Design review of a minibinder against a hemerythrin-like domain-containing protein

The target is a hemerythrin-like domain-containing protein.

Target sequence: MAVREPDAIALLKQDHREVEDLFEQYEKAKADGRKSKIAEQICSALIAHTMIEEEIFYPAVRGKIEEDTVDEAYVEHDGAKMLIQELMNGSPEDDFYDAKMTVLSEEIKHHVHEEEARSEGMFAQARQAGVDVAELGQQMRQRKQELLAQFKAGGLPQPKTTTFGQMSASAGGVAVPAE

Starting binder sequence: SRGERERRIARARKLLKFFRIMRAVLVGFGEGAEAAGDKDKLEAVENFFKLELKRLEKLMEELKSLDPELLEEAKEIYRRHAEAYEKVRRARRA

Predicted structure:
């Protein structure tokens, strides 16, 4: 093969490694300006990632793998989107911003583990079902490039789901109880 | 081993803090959705509470033999999660 393009699963795994590195960078950052830049990168990566999964990958595997696997992935996305909206509407100077970022990191770790699990994860099920991951990868790569260009030109969209409806930016600000 | 037990307790304590944070976020989103009459948003909040309750049950089972005092804290978090879940569930089905 003269040219190798990552398939859909390889593309998604690459996204996972990139966001994990960004979470690690955020944890090590000390200046609020640096944290703010990394937080924007995290939100951008996760919004694009969840959009290509929900628009292309999840519909392609639905009906071909375990329904609970797909259903739980959508639920986990919606939880992450609520946290992303909180982070987009706040700043690192806020008392609970770092805590919300850490919770988002933990939710993403759980979600990634469920997708990448070797024997029963979503990606393993998709390959076993014979899903055309090469064709999906081409579509998803093109769509991701379009989304990232749109975000650069017009800023990050507020994350939206079919299960959450439209979220108001002002409705999601909550204080975290002290321990 | 003592070191392994201490690491597991520290992780569990951190997870309980994360559950409190997520409950506060979910409650806020649920109240906004209820005020707007947004049944789809209420369903999404309800589904995530259900997932959180399942995660808490697994953690509580581990804590029975690991740290009975931390288990009592987890039970209180579970109770508050369950109350918030039922409130959202009733609001969605009303």
């Amino acid at each position: 093969m003269a040219v190798r393009e990552p398939d859909a699963i390889a593309l998604l795994k690459q996204d996972h490694r990139e966001v994990e590195d960004l979470f690690e960078q955020y944890e090590k950052a000390k200046a609020d300006g640096r944290k703010s830049k990394i937080a924007e990168q995290i939100c951008s990566a996760l919004i694009a990632h969840t959009m290509i999964e929900e628009e292309i990958f999840y519909p392609a595997v639905r009906g071909k793998i375990e329904e609970d696997t797909v259903d739980e992935a959508y639920v986990e996305h919606d939880g992450a989107k609520m946290l992303i909206q909180e982070l987009m509407n706040g700043s690192p100077e806020d008392d609970f911003y770092d805590a919300k970022m850490t919770v988002l990191s933990e939710e993403i770790k759980h979600h990634v583990h469920e997708e990448e699990a070797r024997s029963e994860g979503m990606f393993a099920q998709a390959r076993q079902a014979g899903v055309d991951v090469a064709e999906l990868g081409q579509q998803m790569r093109q769509r991701k490039q379009e989304l990232l260009a749109q975000f650069k030109a017009g800023g990050l969209p507020q994350p939206k789901t079919t299960t959450f409806g439209q979220m108001s930016a002002s409705a999601g600000g909550v204080a975290v109880p002290a321990e | 081993s003592r070191g392994e037990r201490e690491r597991r307790i520290a992780r569990a304590r951190k997870l309980l803090k994360f559950f409190r944070i997520m409950r506060a976020v979910l409650v806020g989103f649920g109240e906004g959705a209820e005020a707007a009459g947004d049944k789809d948003k209420l369903e999404a909040v309800e589904n995530f509470f259900k997932l959180e309750l399942k995660r808490l049950e697994k953690l509580m089972e581990e804590l029975k033999s690991l740290d009975p005092e931390l288990l009592e804290e987890a039970k209180e978090i579970y109770r508050r999660h369950a109350e918030a879940y039922e409130k959202v569930r009733r609001a969605r089905r009303a």

All structures and effects on binding described here are inferred by computation, and none has been measured.

The first variant, F29Y/D40E, ranks lower than the starting binder, which remains the working design. On binder helix 1, F29 rests against target M82 and E86. Tyrosine keeps M82 but trades E86 for target T161 and a hydrogen bond to Q85. On binder helix 2, the longer E40 settles against target T163, which D40 only grazes. These added contacts do not explain the drop.

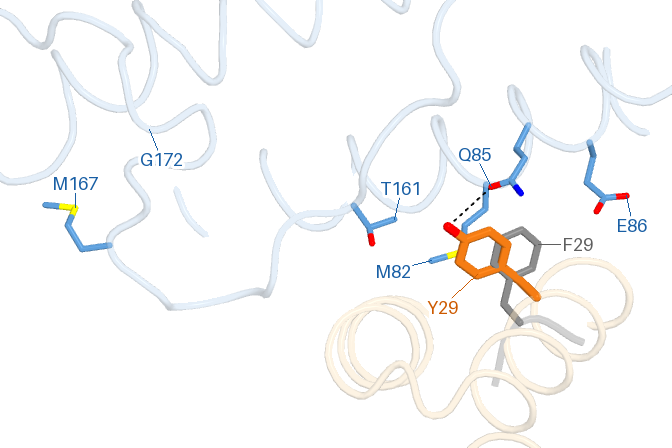
F29Y beside target M82, Q85, E86 and T161, with the old side chain in gray, the new one in orange and target residues in blue. Only one of the repeated predictions is pictured each time, with dashes for its possible hydrogen bonds; the discussion ignores those that don't recur across predictions.

G28Y/D40H ranks far lower. The new tyrosine on helix 1 only brushes target E86, while the histidine lies against target T163. Elsewhere, binder M22 loses target G79 and L83, and binder L15 loses target E106. A bulky ring in place of glycine may disturb the seating of helix 1, though neither change is tested alone.

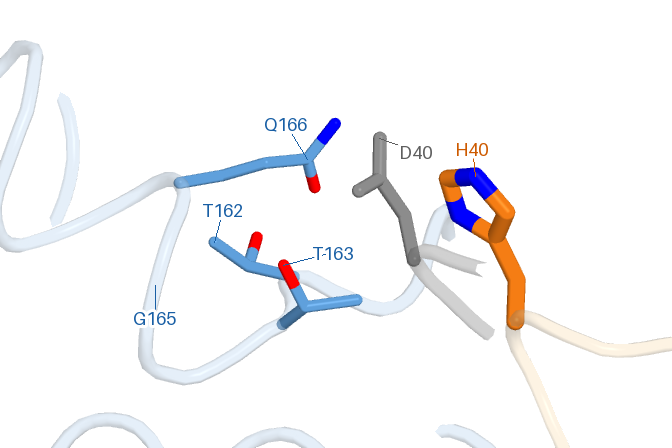
D40H with target T162, T163, G165 and Q166.

F18V/E43R ranks higher and becomes the working design. On helix 1, the smaller valine gives up target T102 but still covers V103 and E106. On helix 2, a glutamate that hardly reaches target T163 becomes an arginine that forms a salt bridge with target E179. Binder K14 also gains a salt bridge to target E106, although binder L15 and L26 lose some packing. Better pairing with the target's acidic residues is a plausible reason, but the credit cannot be divided between the changes.

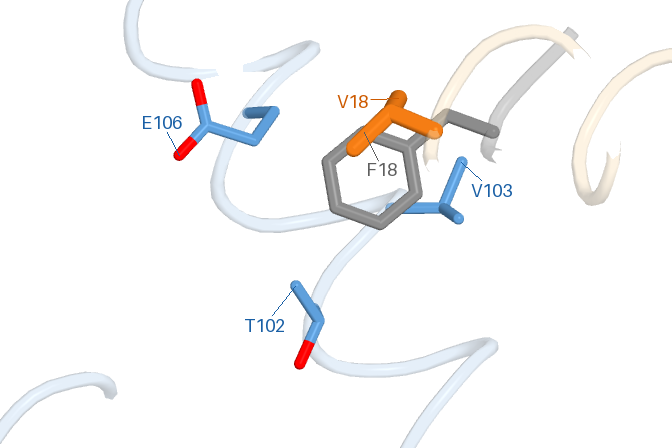
F18V with target T102, V103 and E106.

L15K, on helix 1, ranks lower. The leucine is only at the edge of target E106, and the lysine finds no lasting partner. The binder shifts, separating its R11 from a salt bridge with target E106 and its F29 from target Q85. Leucine may therefore matter indirectly, by helping to position the helix.

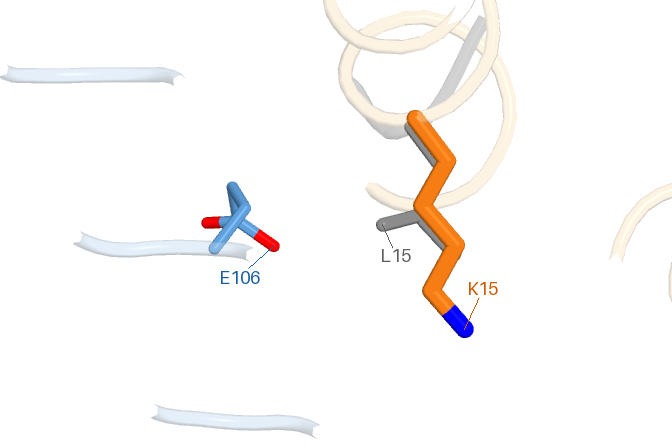
L15K with target E106.

With V25D/F29M, the design ranks far lower. Both positions are on helix 1, where V25 sits against target L83 and F29 spans target M82, Q85 and E86. The variant cannot be placed reliably on the target, so its contacts are unknown. Pressing a carboxylate against leucine is probably costly, and losing the aromatic ring may add to the damage.

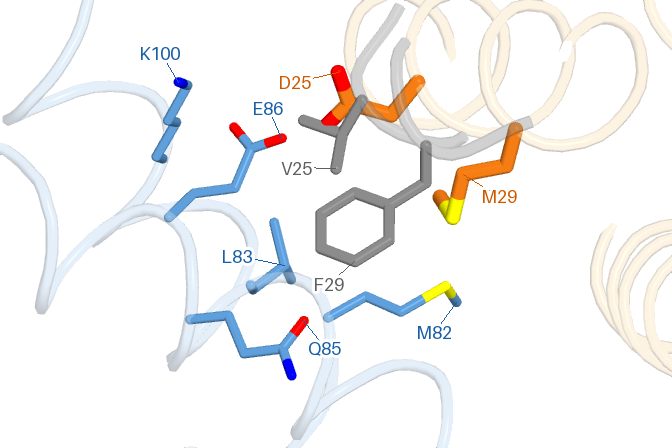
V25D/F29M with target M82, L83, Q85, E86 and K100.

I21W/F48R also ranks far lower. In the working design, I21 on helix 1 meets target V103, and F48 on helix 2 lies across target V75, G79 and E107. Again no dependable binding arrangement emerges. Tryptophan may be too large for its site, or arginine may bring charge into a partly nonpolar patch, but the two effects cannot be separated.

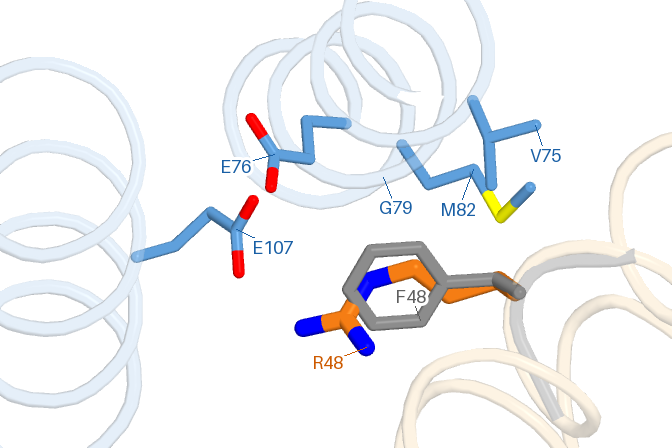
F48R, with the variant laid onto the earlier design's pose, beside target V75, E76, G79, M82 and E107.

F48I on its own ranks lower. The shorter, branched side chain keeps target G79 but leaves V75 and E107 for D78 and M82. The binder moves, and its A44 loses target D78. Hydrophobic character alone seems insufficient here, perhaps because nothing makes up for the ring's reach toward target V75 and E107.

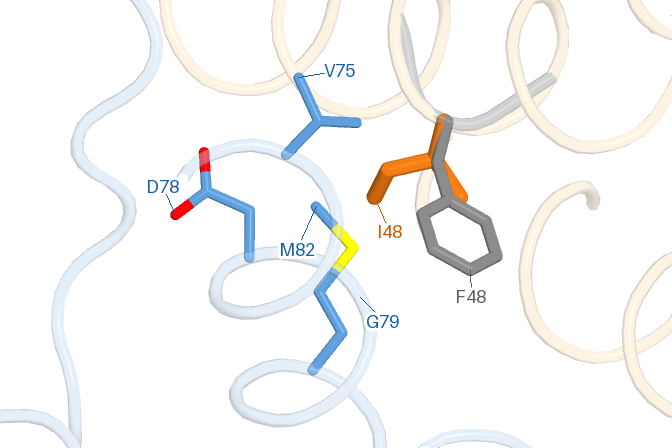
F48I, with the old binder laid onto the new pose, beside target V75, D78, G79 and M82.

The variant F29D/A44F ranks far lower. Aspartate at binder position 29 holds none of the ring's contacts with target M82, Q85 and E86. On helix 2, F44 keeps alanine's contact with target D78 and exchanges T161 for M82. As the pose changes, binder V25, V45 and F48 lose target L83, M82 and E107, respectively. A negative charge near target E86 is a likely liability, and the added bulk at 44 may also push the binder aside.

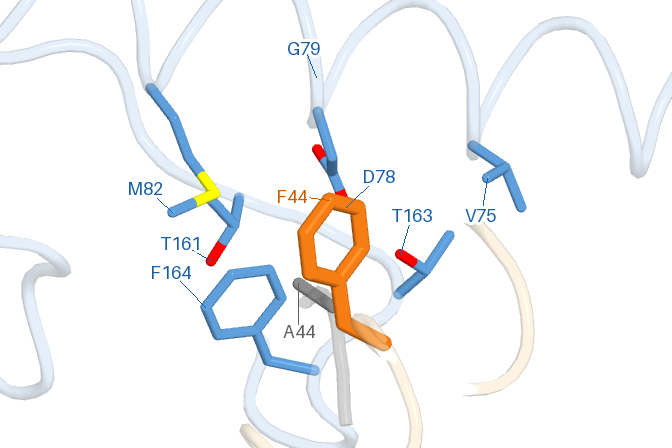
A44F with target D78, G79, M82 and T161.

R43V/R55Q, both on helix 2, ranks far lower. Binder V43 touches target T163 but cannot keep the salt bridge to E179. Binder R55 forms salt bridges with target E76 and E107 and leans on H110, whereas the neutral glutamine offers only a hydrogen bond to H110, and the binder shifts. Removing positive charge from a face that meets acidic residues probably explains the fall, with each arginine's share unknown.

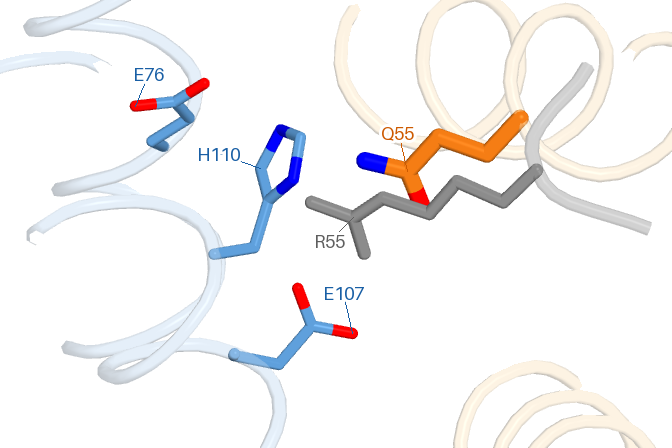
R55Q with target E76, E107 and H110.

K14H ranks higher and is carried forward in the working design. On helix 1, the lysine lies against target E106 and forms a salt bridge with it. Histidine stays against the same glutamate and makes a hydrogen bond instead. The gain belongs to this single change, though the contacts do not fully explain it. A compact ring may hold E106 at less cost in flexibility than a long lysine.

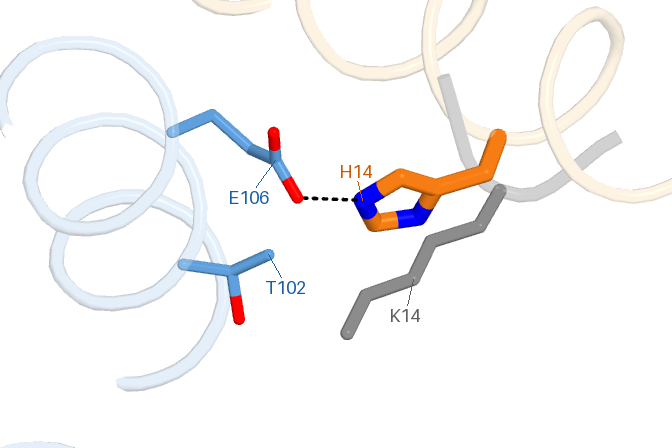
K14H with target T102 and E106.

D40H/R43F ranks about level with the working design and is not kept. Both helix 2 positions face a target loop, with D40 against T163 and R43 now modelled against F164 rather than E179. Histidine only skims target T161, T163 and F164, while phenylalanine covers F164 and G165. The binder shifts, and its N47 gains a hydrogen bond to target T163. The charge at 43 thus appears dispensable, and the tolerance of D40H here hints that G28Y drove the earlier fall.

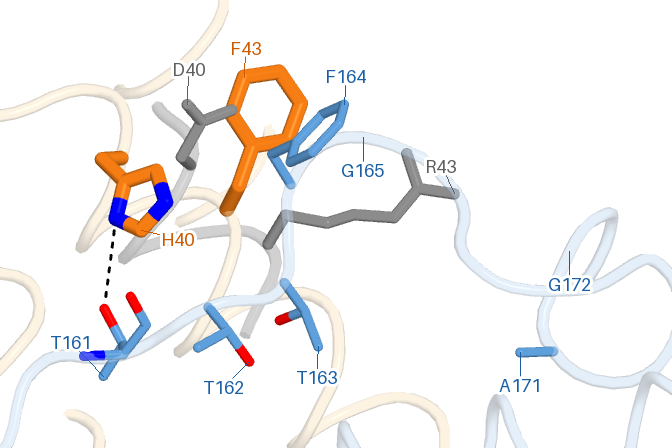
D40H/R43F with target T161, T163, F164 and G165.

H14K/V25N ranks far lower. Binder position 14 returns to its salt bridge with target E106, undoing the last gain. Asparagine at binder position 25 still touches target L83, but presents a polar amide to a nonpolar side chain. The pose moves, and binder M22 and F29 lose target G79 and Q85, respectively. The reversal probably accounts for part of the drop, and a cost for polarity at 25 would agree with the variant containing V25D.

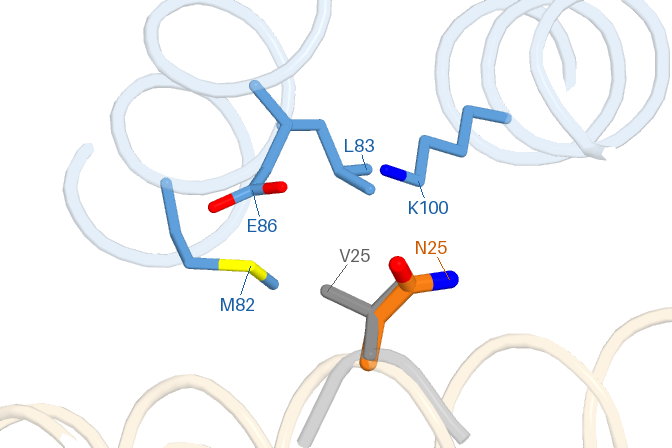
V25N with target M82, L83, E86 and K100.

I21M/M22Y leaves the ranking essentially unchanged, so the working design stays. On helix 1, M21 extends from target V103 to F96 and A99. Binder Y22 keeps methionine's contacts with target G79, L83 and V103, reaches E107 and hydrogen bonds to the G79 backbone. Binder V25 also picks up target K100. There seems to be room for larger side chains here, but the extra contacts bring no clear gain in predicted binding.

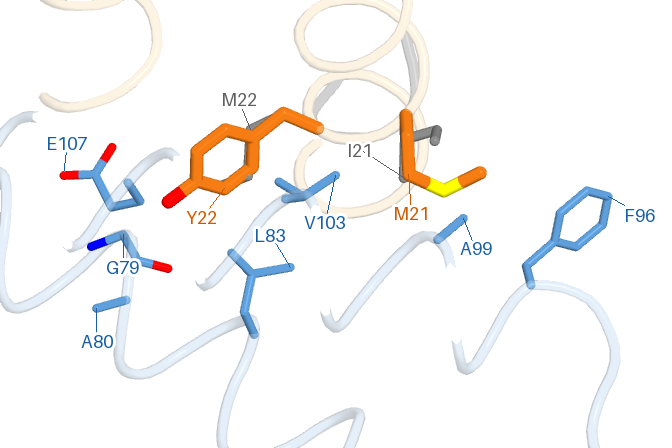
I21M/M22Y with target G79, L83, F96, A99, V103 and E107.

With R11N/D40Y, the binder ranks far lower. On helix 1, R11 forms a salt bridge with target E106 despite lying near the like-charged target K109, and the shorter asparagine engages neither. Binder position 40 moves from target T163 to Q166, and binder M22 loses target G79. The missing salt bridge is a reasonable suspect, although the tyrosine may contribute.

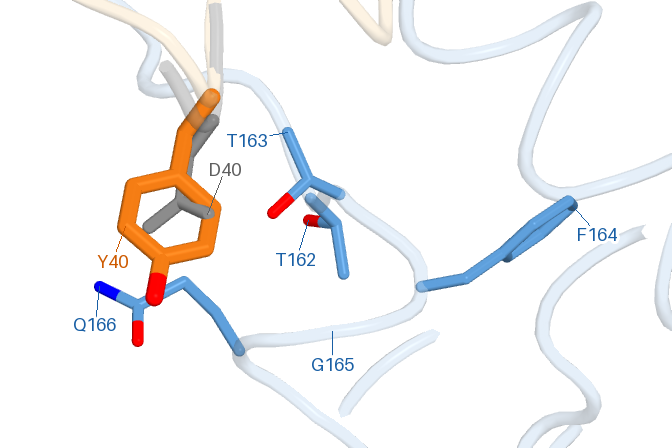
D40Y with target T163, F164, G165 and Q166.

R11A/I21V likewise ranks far lower. Alanine at binder position 11 cannot reach target E106, while valine at 21 preserves isoleucine's contact with target V103. Binder M22 again comes away from target G79. Both variants that replace R11 fall steeply, which suggests that its salt bridge outweighs any repulsion from target K109, though neither isolates it.

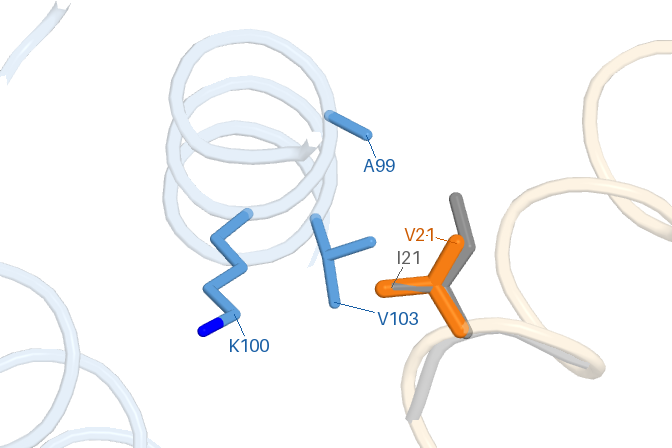
I21V with target A99, K100 and V103.

The pair L15T/R55Y ranks far lower. Binder Y55 hydrogen bonds to target E76, in place of arginine's salt bridges to E76 and E107 and its contact with H110. Binder T15 loses leucine's marginal touch on target E106. The binder shifts, its E52 approaches the like-charged target E107, and its R11 parts from target E106, as with L15K. Each change may therefore weaken a different charged anchor.

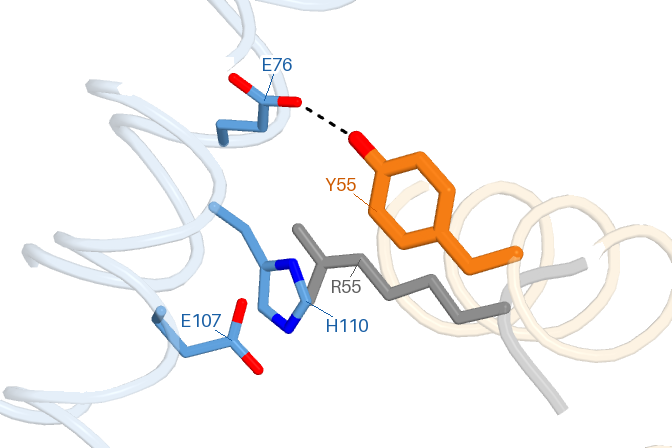
R55Y with target E76, E107 and H110.

L51K ranks far lower. On helix 2, the leucine rests on target V75, whereas lysine turns to form salt bridges with target E72 and E76. Meanwhile binder R55 loses its bridge to E76 and its hydrogen bond to target H110, binder E52 nears target E107, and binder F29 loses target Q85. The lysine appears to compete with R55 while abandoning a nonpolar contact, so new salt bridges can come at a net cost.

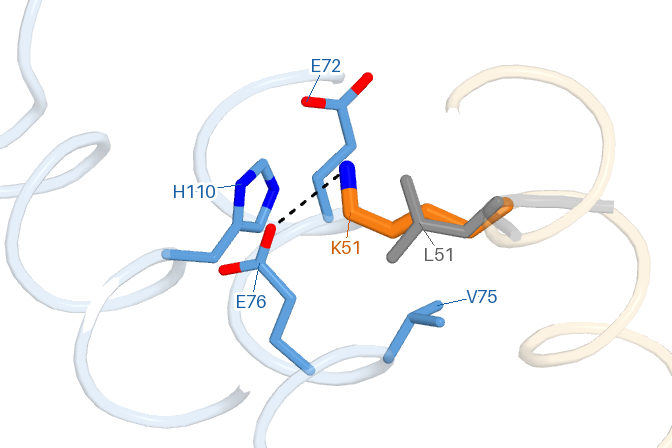
L51K with target E72, V75, E76 and H110.

M22F/F48N ranks higher and becomes the working design. On helix 1, F22 retains target G79, L83 and V103 and adds E107, which binder F48 used to touch. On helix 2, N48 replaces the ring's packing with a hydrogen bond to the backbone of target V75. Binder V25 gains target K100, and binder D40 meets target F164 and hydrogen bonds to its backbone. The changes may be complementary, with a ring on one helix taking over from a ring on the other, but neither is tested alone.

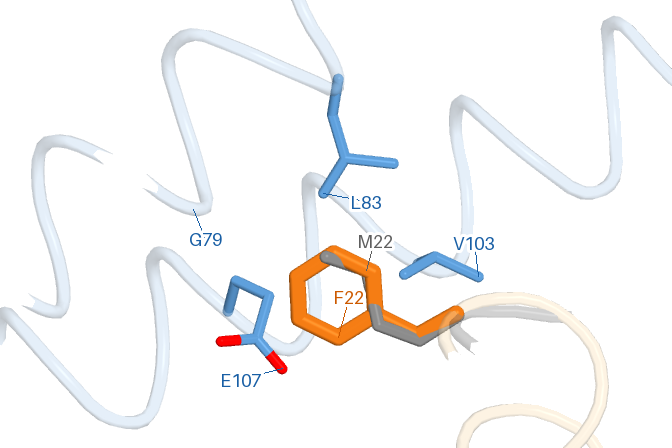
M22F with target G79, L83, V103 and E107.

This last variant is the best design overall, carrying K14H/F18V/M22F/E43R/F48N. It ranks far higher than the starting binder, and its interface is predicted with confidence.

Final binder sequence: SRGERERRIARARHLLKVFRIFRAVLVGFGEGAEAAGDKDKLRAVENNFKLELKRLEKLMEELKSLDPELLEEAKEIYRRHAEAYEKVRRARRA

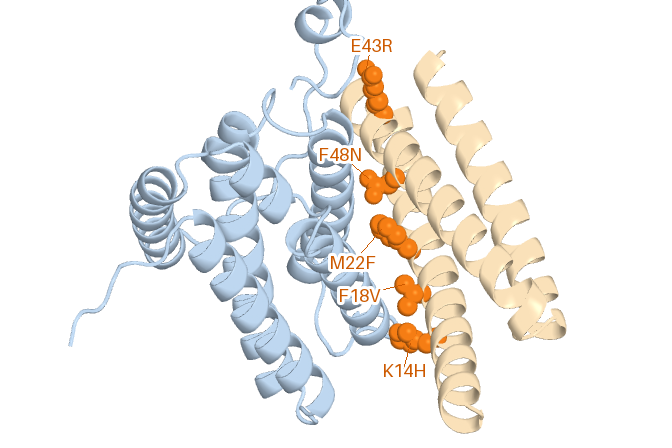
The whole final complex, with the target in pale blue, the binder in pale orange and the side chains that differ from the start as orange spheres.

The predictions favor a binder with a nonpolar center flanked by partners for the target's glutamates. On binder helix 1, V18, I21, F22, V25, L26 and F29 cover the target surface around G79, M82, L83 and V103. The favored pattern has compact hydrophobic side chains at 18 and 25, a medium one at 21, and aromatic rings at 22 and 29. On binder helix 2, it has leucine at 51 against target V75 and, when paired with F22, an asparagine at 48 that bonds to the target backbone.

Around that center, the predictions favor arginine at binder position 11 and histidine at 14 facing target E106, and arginine at binder position 55 spanning target E76, E107 and H110. Binder positions 40 and 43, beside the target loop at T163 and F164, appear more permissive.

The changes to avoid are lysine at binder position 15 or 51, and isoleucine at 48 on its own. With less certainty, because the evidence comes from paired changes, the predictions also disfavor polar side chains at 25, replacing F29, R11 or R55, arginine at 48, and large rings at 21, 28 or 44. They favor keeping the established contacts intact over adding new ones at their expense.